How do you get a small protein to hold on to a helical surface where greasy side chains lie among positively charged ones? The greasy groups need covering, yet covering a charge without giving it a partner is costly. That was the problem posed by our target, a DUF910 family protein from Lactobacillaceae, and the candidate was an 87-residue minibinder. All the structures and outcomes here were computed from models of the interface, and none was measured.

Target sequence: MKTLYDVQQLLKKFGVYVYVGKRIWDIELMAIEIDHLYQAGVIDPKMYARVKLVLSHEHRIEAERAREDAAHD

Starting binder: MKEITVELPDEVEDAIIETIKKGSDELEIFEVTDDDGDVYEVDITKADKPGYYLVLVDNLTKPEPPKFFTARLDDDGNLVYYPPKPN

Backbone model:
Amino acid sequence: MKTLYDVQQLLKKFGVYVYVGKRIWDIELMAIEIDHLYQAGVIDPKMYARVKLVLSHEHRIEAERAREDAAHD
Amino acid sequence: MKEITVELPDEVEDAIIETIKKGSDELEIFEVTDDDGDVYEVDITKADKPGYYLVLVDNLTKPEPPKFFTARLDDDGNLVYYPPKPN
């Protein structure tokens, strides 16, 4: 569990498909959906923490990319 | 945010401090062995709040609950721990 793709595959295993159409919004929805799975008791604490850490990292990177793109445009 | 207590081996705390001082924008993943020979996996990334880091510490040698928290360095270079915050 190291990438956004890995998180997507985990969510897909539980029948959760995240596609809003913009990467940063997909990341935000994945964070909401993983919280639901954890609260339902189907994701163990280690996997939950790892997913949250990966999503936080990916969110920060996408937010920085969006800011840089706006500065060039 | 309310400060919390997290009990970590000195070797793990030192490794977290050194990683934060590097200021990497990467997702950092590494192993630390403590004085008793226990091997820990440590995962660190910058949080959205500047100066704060999300940290996961998992003992690979013994079955124990993982530790997941937010950390920063105080003015003296010591770790201060907080509950993990979702973005």

In the starting model, the binder laid its strands and loops against the target's helical stretch from Lys46 to Arg60. Binder Leu27, Thr45, Leu54 and Phe68 gathered around target Leu53, while binder acids paired with target Lys46, Arg50 and Arg60. Both chains had a Lys46, so keep an eye on whose it is. A script chose the changes, making each design from the running best.

## Design 1: Ile29Pro and Leu56Trp

Ile29Pro with Leu56Trp in the binder was expected to lower affinity sharply. Ile29, on the first strand, had touched target Lys2, and Leu56, on the third, had rested against target Ala49 and Arg50. Afterwards the complex could not be modelled reliably. Proline removes a backbone hydrogen-bond donor and tryptophan needs much more room, so either could have been responsible.

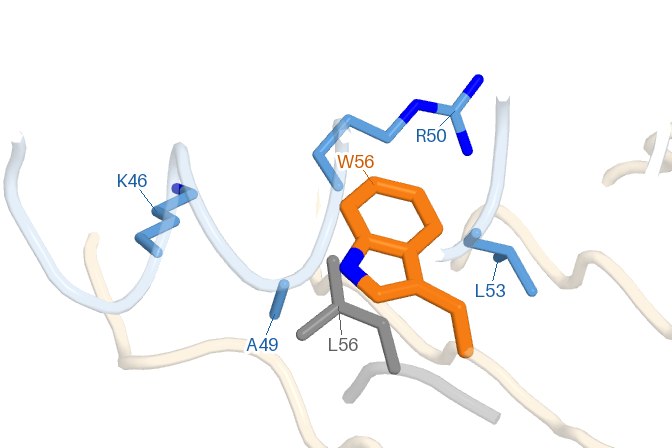
Leu56Trp, with the old side chain in gray, the new one in orange, and target Lys46, Ala49, Arg50 and Leu53 in blue. Only one of the repeated predictions is pictured each time, with dashes for its possible hydrogen bonds; some don't hold up in repeat predictions, and the text doesn't count them.

## Design 2: Asp48Tyr

If Asp48Tyr were made, binding would probably be about the same. This loop aspartate had only grazed target His59 and Arg60. Tyrosine lay against both and hydrogen-bonded to His59, and binder Lys46 gained a backbone hydrogen bond with Arg60. The added contacts brought no clear benefit, and the starting design remained the running best.

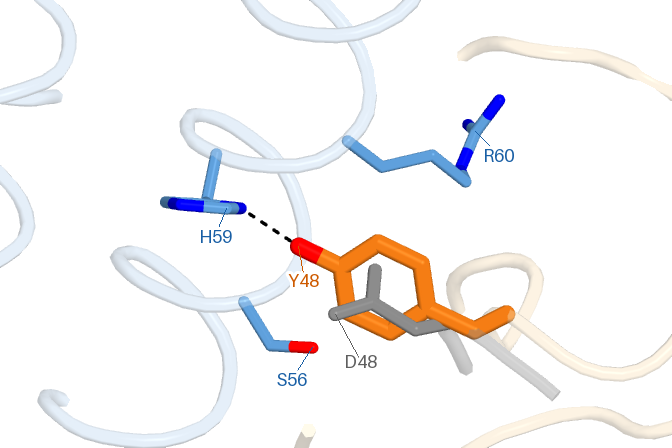
Asp48Tyr with target Ser56, His59 and Arg60.

## Design 3: Asp43Glu and Ala71Val

As far as predicted binding went, Asp43Glu with Ala71Val was beneficial. On the second strand, glutamate kept aspartate's salt bridge to target Arg50 but gave up its contact with Leu53. Binder Glu41 gained a bridge to target Lys46, and binder Leu27 reached target Val54. Position 71 had no lasting target contact either way.

The longer acid may have let the charged groups settle more comfortably, though neither change was tested alone. Both were carried forward in the new running best.

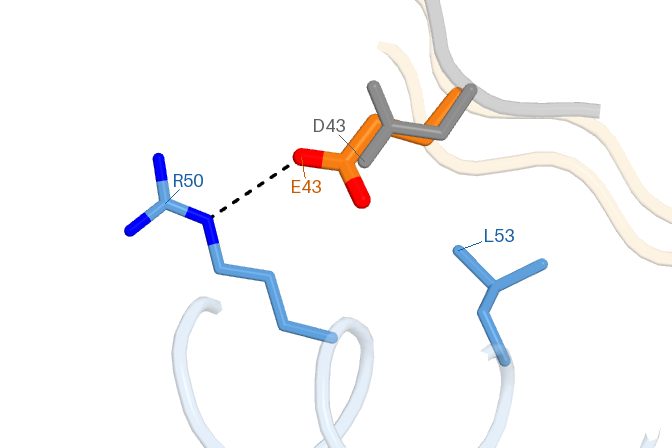
Asp43Glu with target Arg50 and Leu53.

## Design 4: Asp58Gln

When introduced into the running best, Asp58Gln severely impaired modelled binding. Aspartate, on the third strand, had formed a salt bridge with target Lys46. Neutral glutamine still touched that lysine but could not offer it a charge, and binder Glu41 lost its bridge to it too. The two acids apparently held the lysine together.

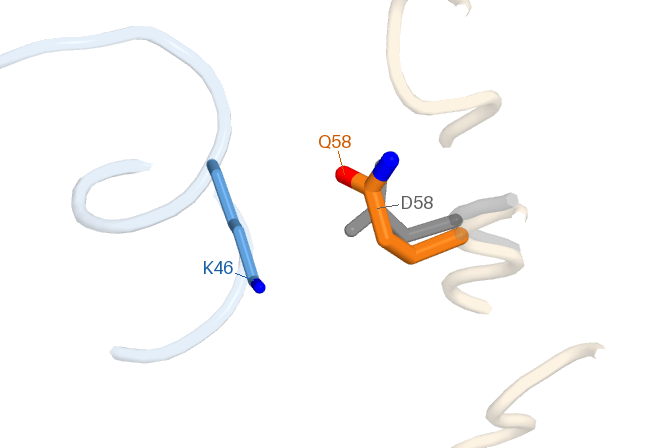
Asp58Gln with target Lys46.

## Design 5: Lys46Glu

Lys46Glu in the binder was expected to leave affinity essentially intact. Like lysine, glutamate leaned on target Arg60, and it added a backbone hydrogen bond, while binder Asp48 bonded to that arginine's backbone. You might expect an acid to pay off beside an arginine, but no new salt bridge formed. The change was not kept.

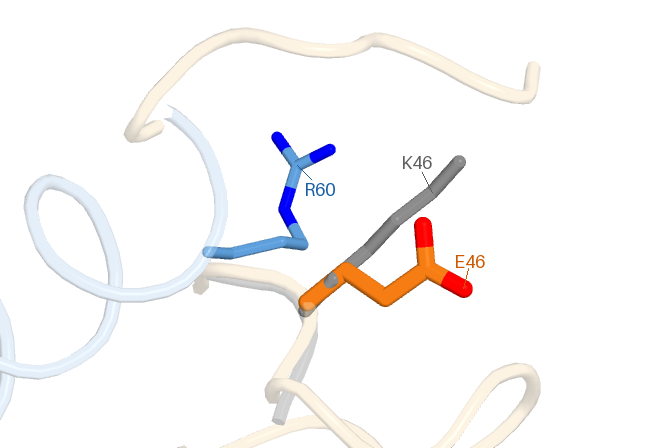
Binder Lys46Glu with target Arg60.

## Design 6: Glu43Met

If Glu43Met were made, binding would probably be compromised. Methionine traded the salt bridge to target Arg50 for nonpolar contact with Arg50 and Leu53. Despite some gains elsewhere, binder Glu41 lost its bridge to target Lys46, and binder Leu27 and Leu56 lost touch with target Val54 and Leu53, respectively. A greasy chain seemed a poor substitute for the charge.

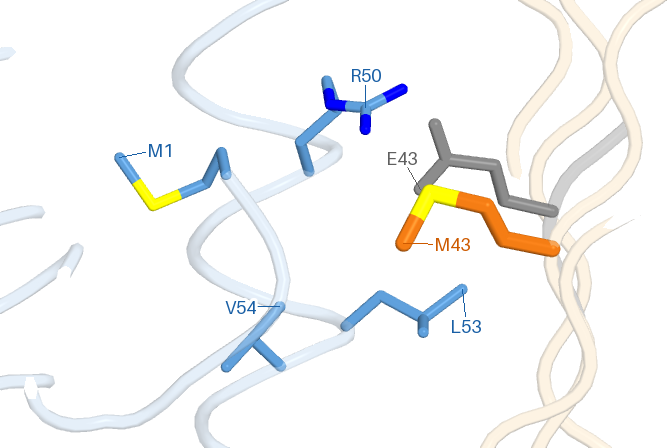
Glu43Met with target Met1, Arg50, Leu53 and Val54.

## Design 7: Glu43Ile and Thr45Leu

For predicted binding, Glu43Ile with Thr45Leu was highly detrimental. Binder Glu43 had paired with target Arg50, and its strand neighbour Thr45 had touched target Leu53 and hydrogen-bonded to His57. No dependable arrangement of the complex emerged. Neither new side chain could make those polar bonds, a plausible cause, although their separate effects were unknown.

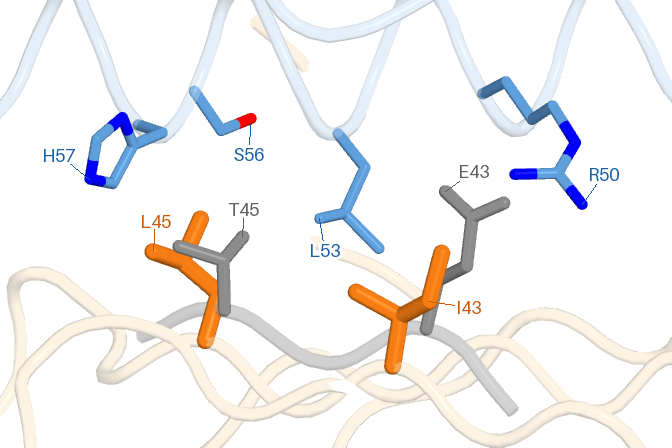
Glu43Ile and Thr45Leu with target Arg50, Leu53, Ser56 and His57.

## Design 8: Leu27Asn and Thr45Gln

Introduced together, Leu27Asn and Thr45Gln greatly impaired predicted binding. Leu27, in a binder loop, had covered target Leu53, Val54 and His57, sharing part of that patch with Thr45. The model could no longer place the binder with any certainty. Asparagine is a poor cover for greasy residues, and glutamine may have been too long to reproduce threonine's hydrogen bond.

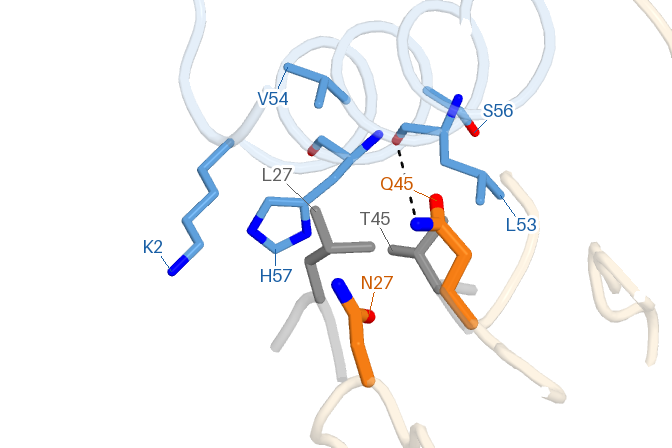
Leu27Asn and Thr45Gln with target Lys2, Leu53, Val54, Ser56 and His57.

## Design 9: Glu7Asn and Leu56Phe

Glu7Asn with Leu56Phe was expected to lower affinity substantially. Binder position 7 stayed clear of the target. Phenylalanine kept leucine's contacts with target Ala49 and Leu53 and spread to Lys46 and Arg50. Meanwhile, binder Glu41 lost its bridge to target Lys46, and binder Pro66 left target Pro45. The ring may have disturbed its neighbours, though Glu7Asn could also have contributed.

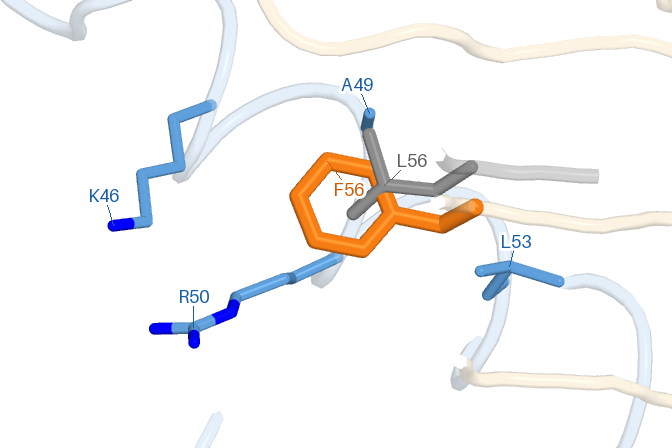
Leu56Phe with target Lys46, Ala49, Arg50 and Leu53.

## Design 10: Glu43Gln and Phe68Trp

If Glu43Gln and Phe68Trp were made, binding would probably be badly compromised. Glutamine touched target Leu53 but gave up the Arg50 salt bridge, and binder Glu41 again lost target Lys46. On the fourth strand, tryptophan met the same target residues as phenylalanine, Ala49 and Lys52. The missing charge was the more visible explanation, but the larger ring could not be cleared.

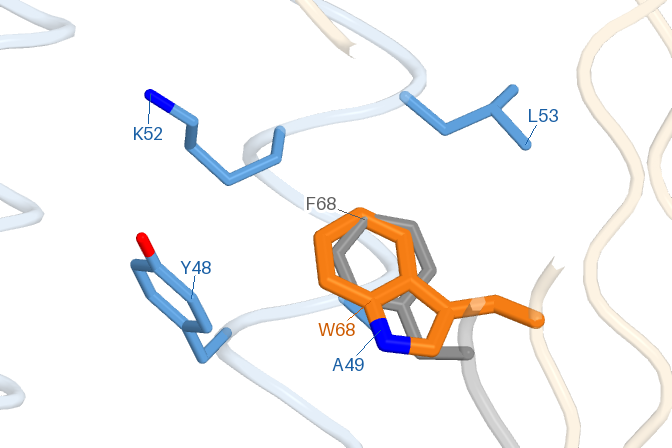
Phe68Trp with target Tyr48, Ala49, Lys52 and Leu53.

## Design 11: Leu27Ala and Glu43Met

In terms of predicted binding, Leu27Ala with Glu43Met was very detrimental, and no trustworthy complex was obtained. Glu43Met alone had removed the bridge to target Arg50 with a milder penalty. That suggested a further cost from shrinking Leu27, since alanine is too short to cover target Leu53, Val54 and His57 as leucine had.

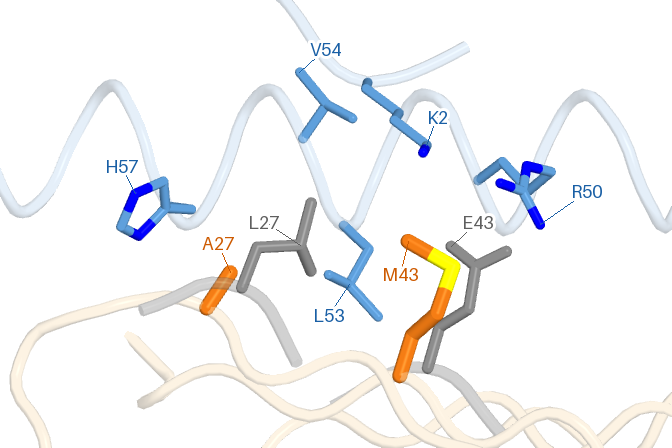
Leu27Ala and Glu43Met with target Lys2, Arg50, Leu53, Val54 and His57.

## Design 12: Leu56Val

On its own, Leu56Val strongly impaired modelled binding. Valine still touched target Ala49 and Leu53, but the bridge from binder Glu41 to target Lys46 disappeared. The contacts only partly explained so large a loss. Perhaps the shorter side chain filled the space less well and shifted the nearby charges.

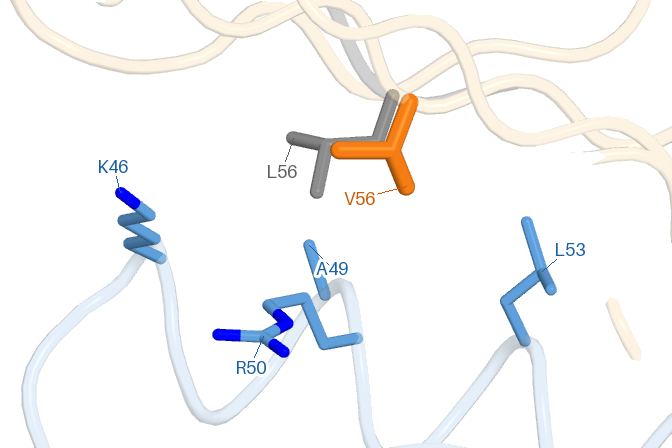
Leu56Val with target Lys46, Ala49, Arg50 and Leu53.

## Design 13: Glu41Gln and Leu54Phe

Glu41Gln with Leu54Phe was expected to lower affinity steeply. Binder Glu41, on the second strand, had bridged target Lys46 and Arg50, whereas glutamine only hydrogen-bonded to Arg50. On the third strand, phenylalanine kept target Leu53 and added Ser56, while binder Leu27 and Pro66 lost target Val54 and Pro45. Lost charge, added bulk or both could have been at work.

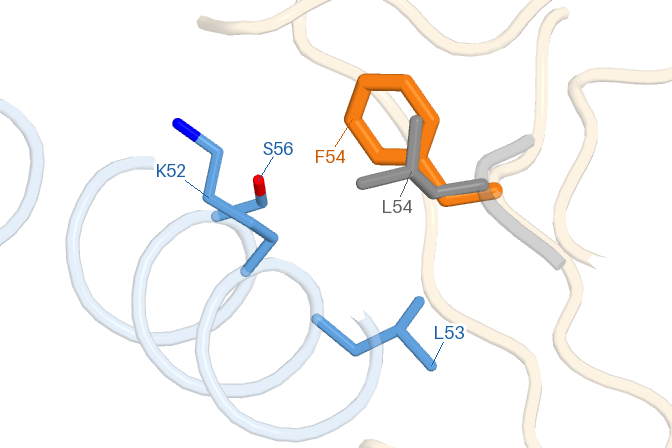
Leu54Phe with target Lys52, Leu53 and Ser56.

## Design 14: Tyr40His and Leu56Tyr

If Tyr40His and Leu56Tyr were made, binding would probably be much weaker. Binder position 40 made no persistent target contact. The new tyrosine added target Arg50 to leucine's Ala49 and Leu53, but binder Glu41 lost both its bridges and Pro66 left target Pro45. Tyr40His complicated the reading, yet with both rings and valine faring poorly, position 56 appeared to need leucine's particular shape.

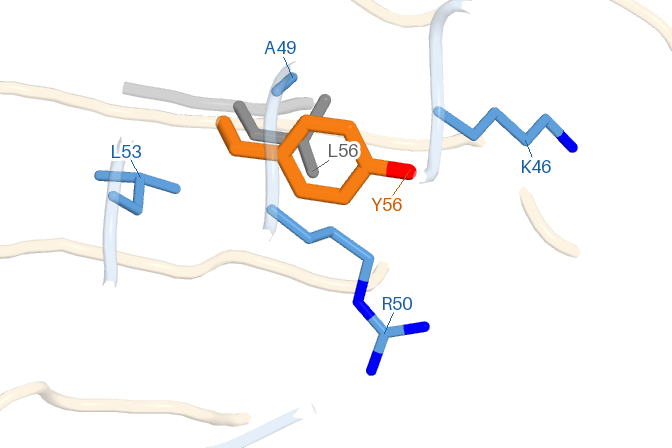
Leu56Tyr with target Lys46, Ala49, Arg50 and Leu53.

## Design 15: Asp58Lys

As far as computed binding went, Asp58Lys was severely detrimental. It put a positive charge where aspartate had paired with target Lys46, and the binder could not be positioned reliably. Repulsion was a likely factor, and together with the glutamine result this pointed to a need for negative charge here.

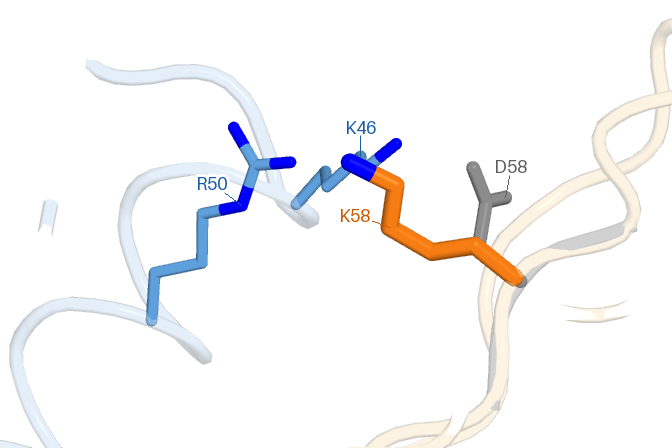
Asp58Lys, laid onto the earlier design's pose, with target Lys46 and Arg50.

## Design 16: Ala47Leu

When introduced into the running best, Ala47Leu improved predicted binding. In this loop, leucine only brushed target Ser56 and Arg60, as alanine had, so its own contacts did not explain the gain. Elsewhere, binder Phe68 reached target Tyr48 and binder Asn87 met target His59, hinting at a subtle resettling. The change was carried forward in the new running best.

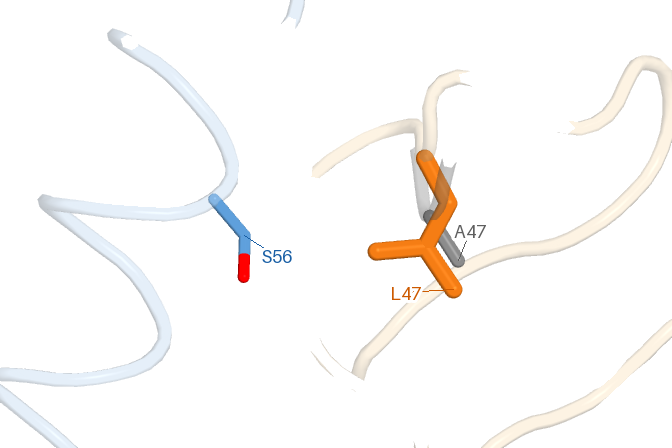
Ala47Leu with target Ser56.

## Design 17: Asp48Tyr and Leu60Glu

Asp48Tyr with Leu60Glu was expected to leave affinity about where it was. Aspartate had skimmed target Arg60 and Ala63, and tyrosine settled against both and Glu64. Binder loop residue 60 lost its faint contact with target Lys46, and binder Phe68 lost target Tyr48. Again a tyrosine here came with more contact and no clear gain, and neither change was kept.

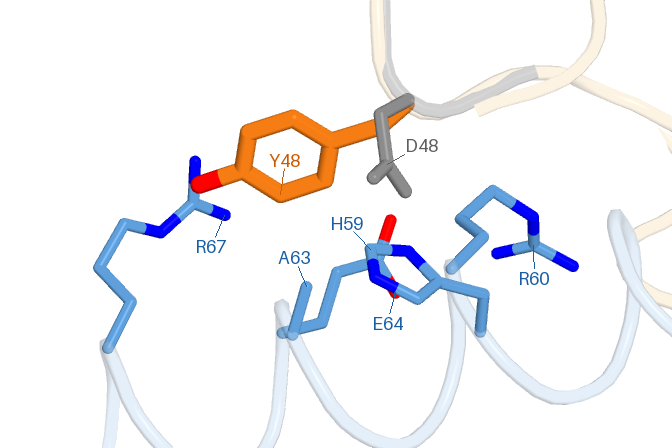
Asp48Tyr with target His59, Arg60, Ala63, Glu64 and Arg67.

## What the target asked of a binder

The best overall was design 16, carrying Asp43Glu, Ala47Leu and Ala71Val. It had a confidently modelled interface and was predicted to bind far better than the start.

Final binder: MKEITVELPDEVEDAIIETIKKGSDELEIFEVTDDDGDVYEVEITKLDKPGYYLVLVDNLTKPEPPKFFTVRLDDDGNLVYYPPKPN

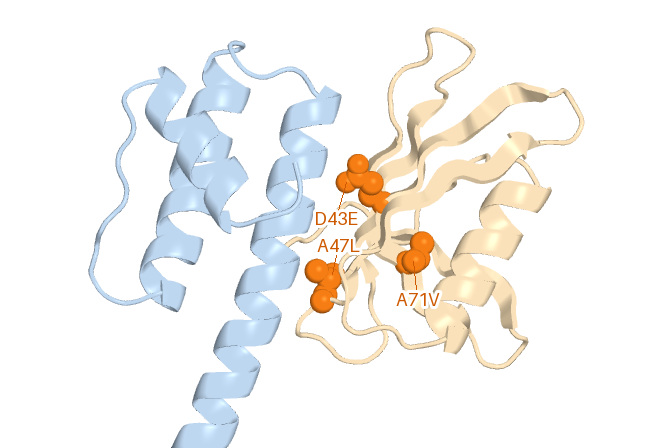
The final complex, with the target in pale blue, the binder in pale orange and the side chains that differ from the start as orange spheres.

The predictions favored acids facing the target's Lys46 and Arg50: binder Asp58 for the lysine, Glu43 for the arginine and Glu41 between them. Next to these they favored a closely fitted cover for target Ala49, Leu53 and Val54, built from binder Leu27, Leu54, Leu56 and Phe68, with small, polar Thr45 bonding to target His57. The evidence was most direct at positions 43, 56 and 58, which were each changed alone. Binder Asp25 also paired with target Arg60, but was never varied.

Toward that Arg60 end, binder positions 46 and 48 tolerated substitution, and leucine was preferred to alanine at 47. What the predictions argued against was neutralizing or reversing the central acids, shrinking Leu27, or making Leu56 smaller or aromatic. They favored keeping the charge pairs and the close fit together over simply touching more of the target.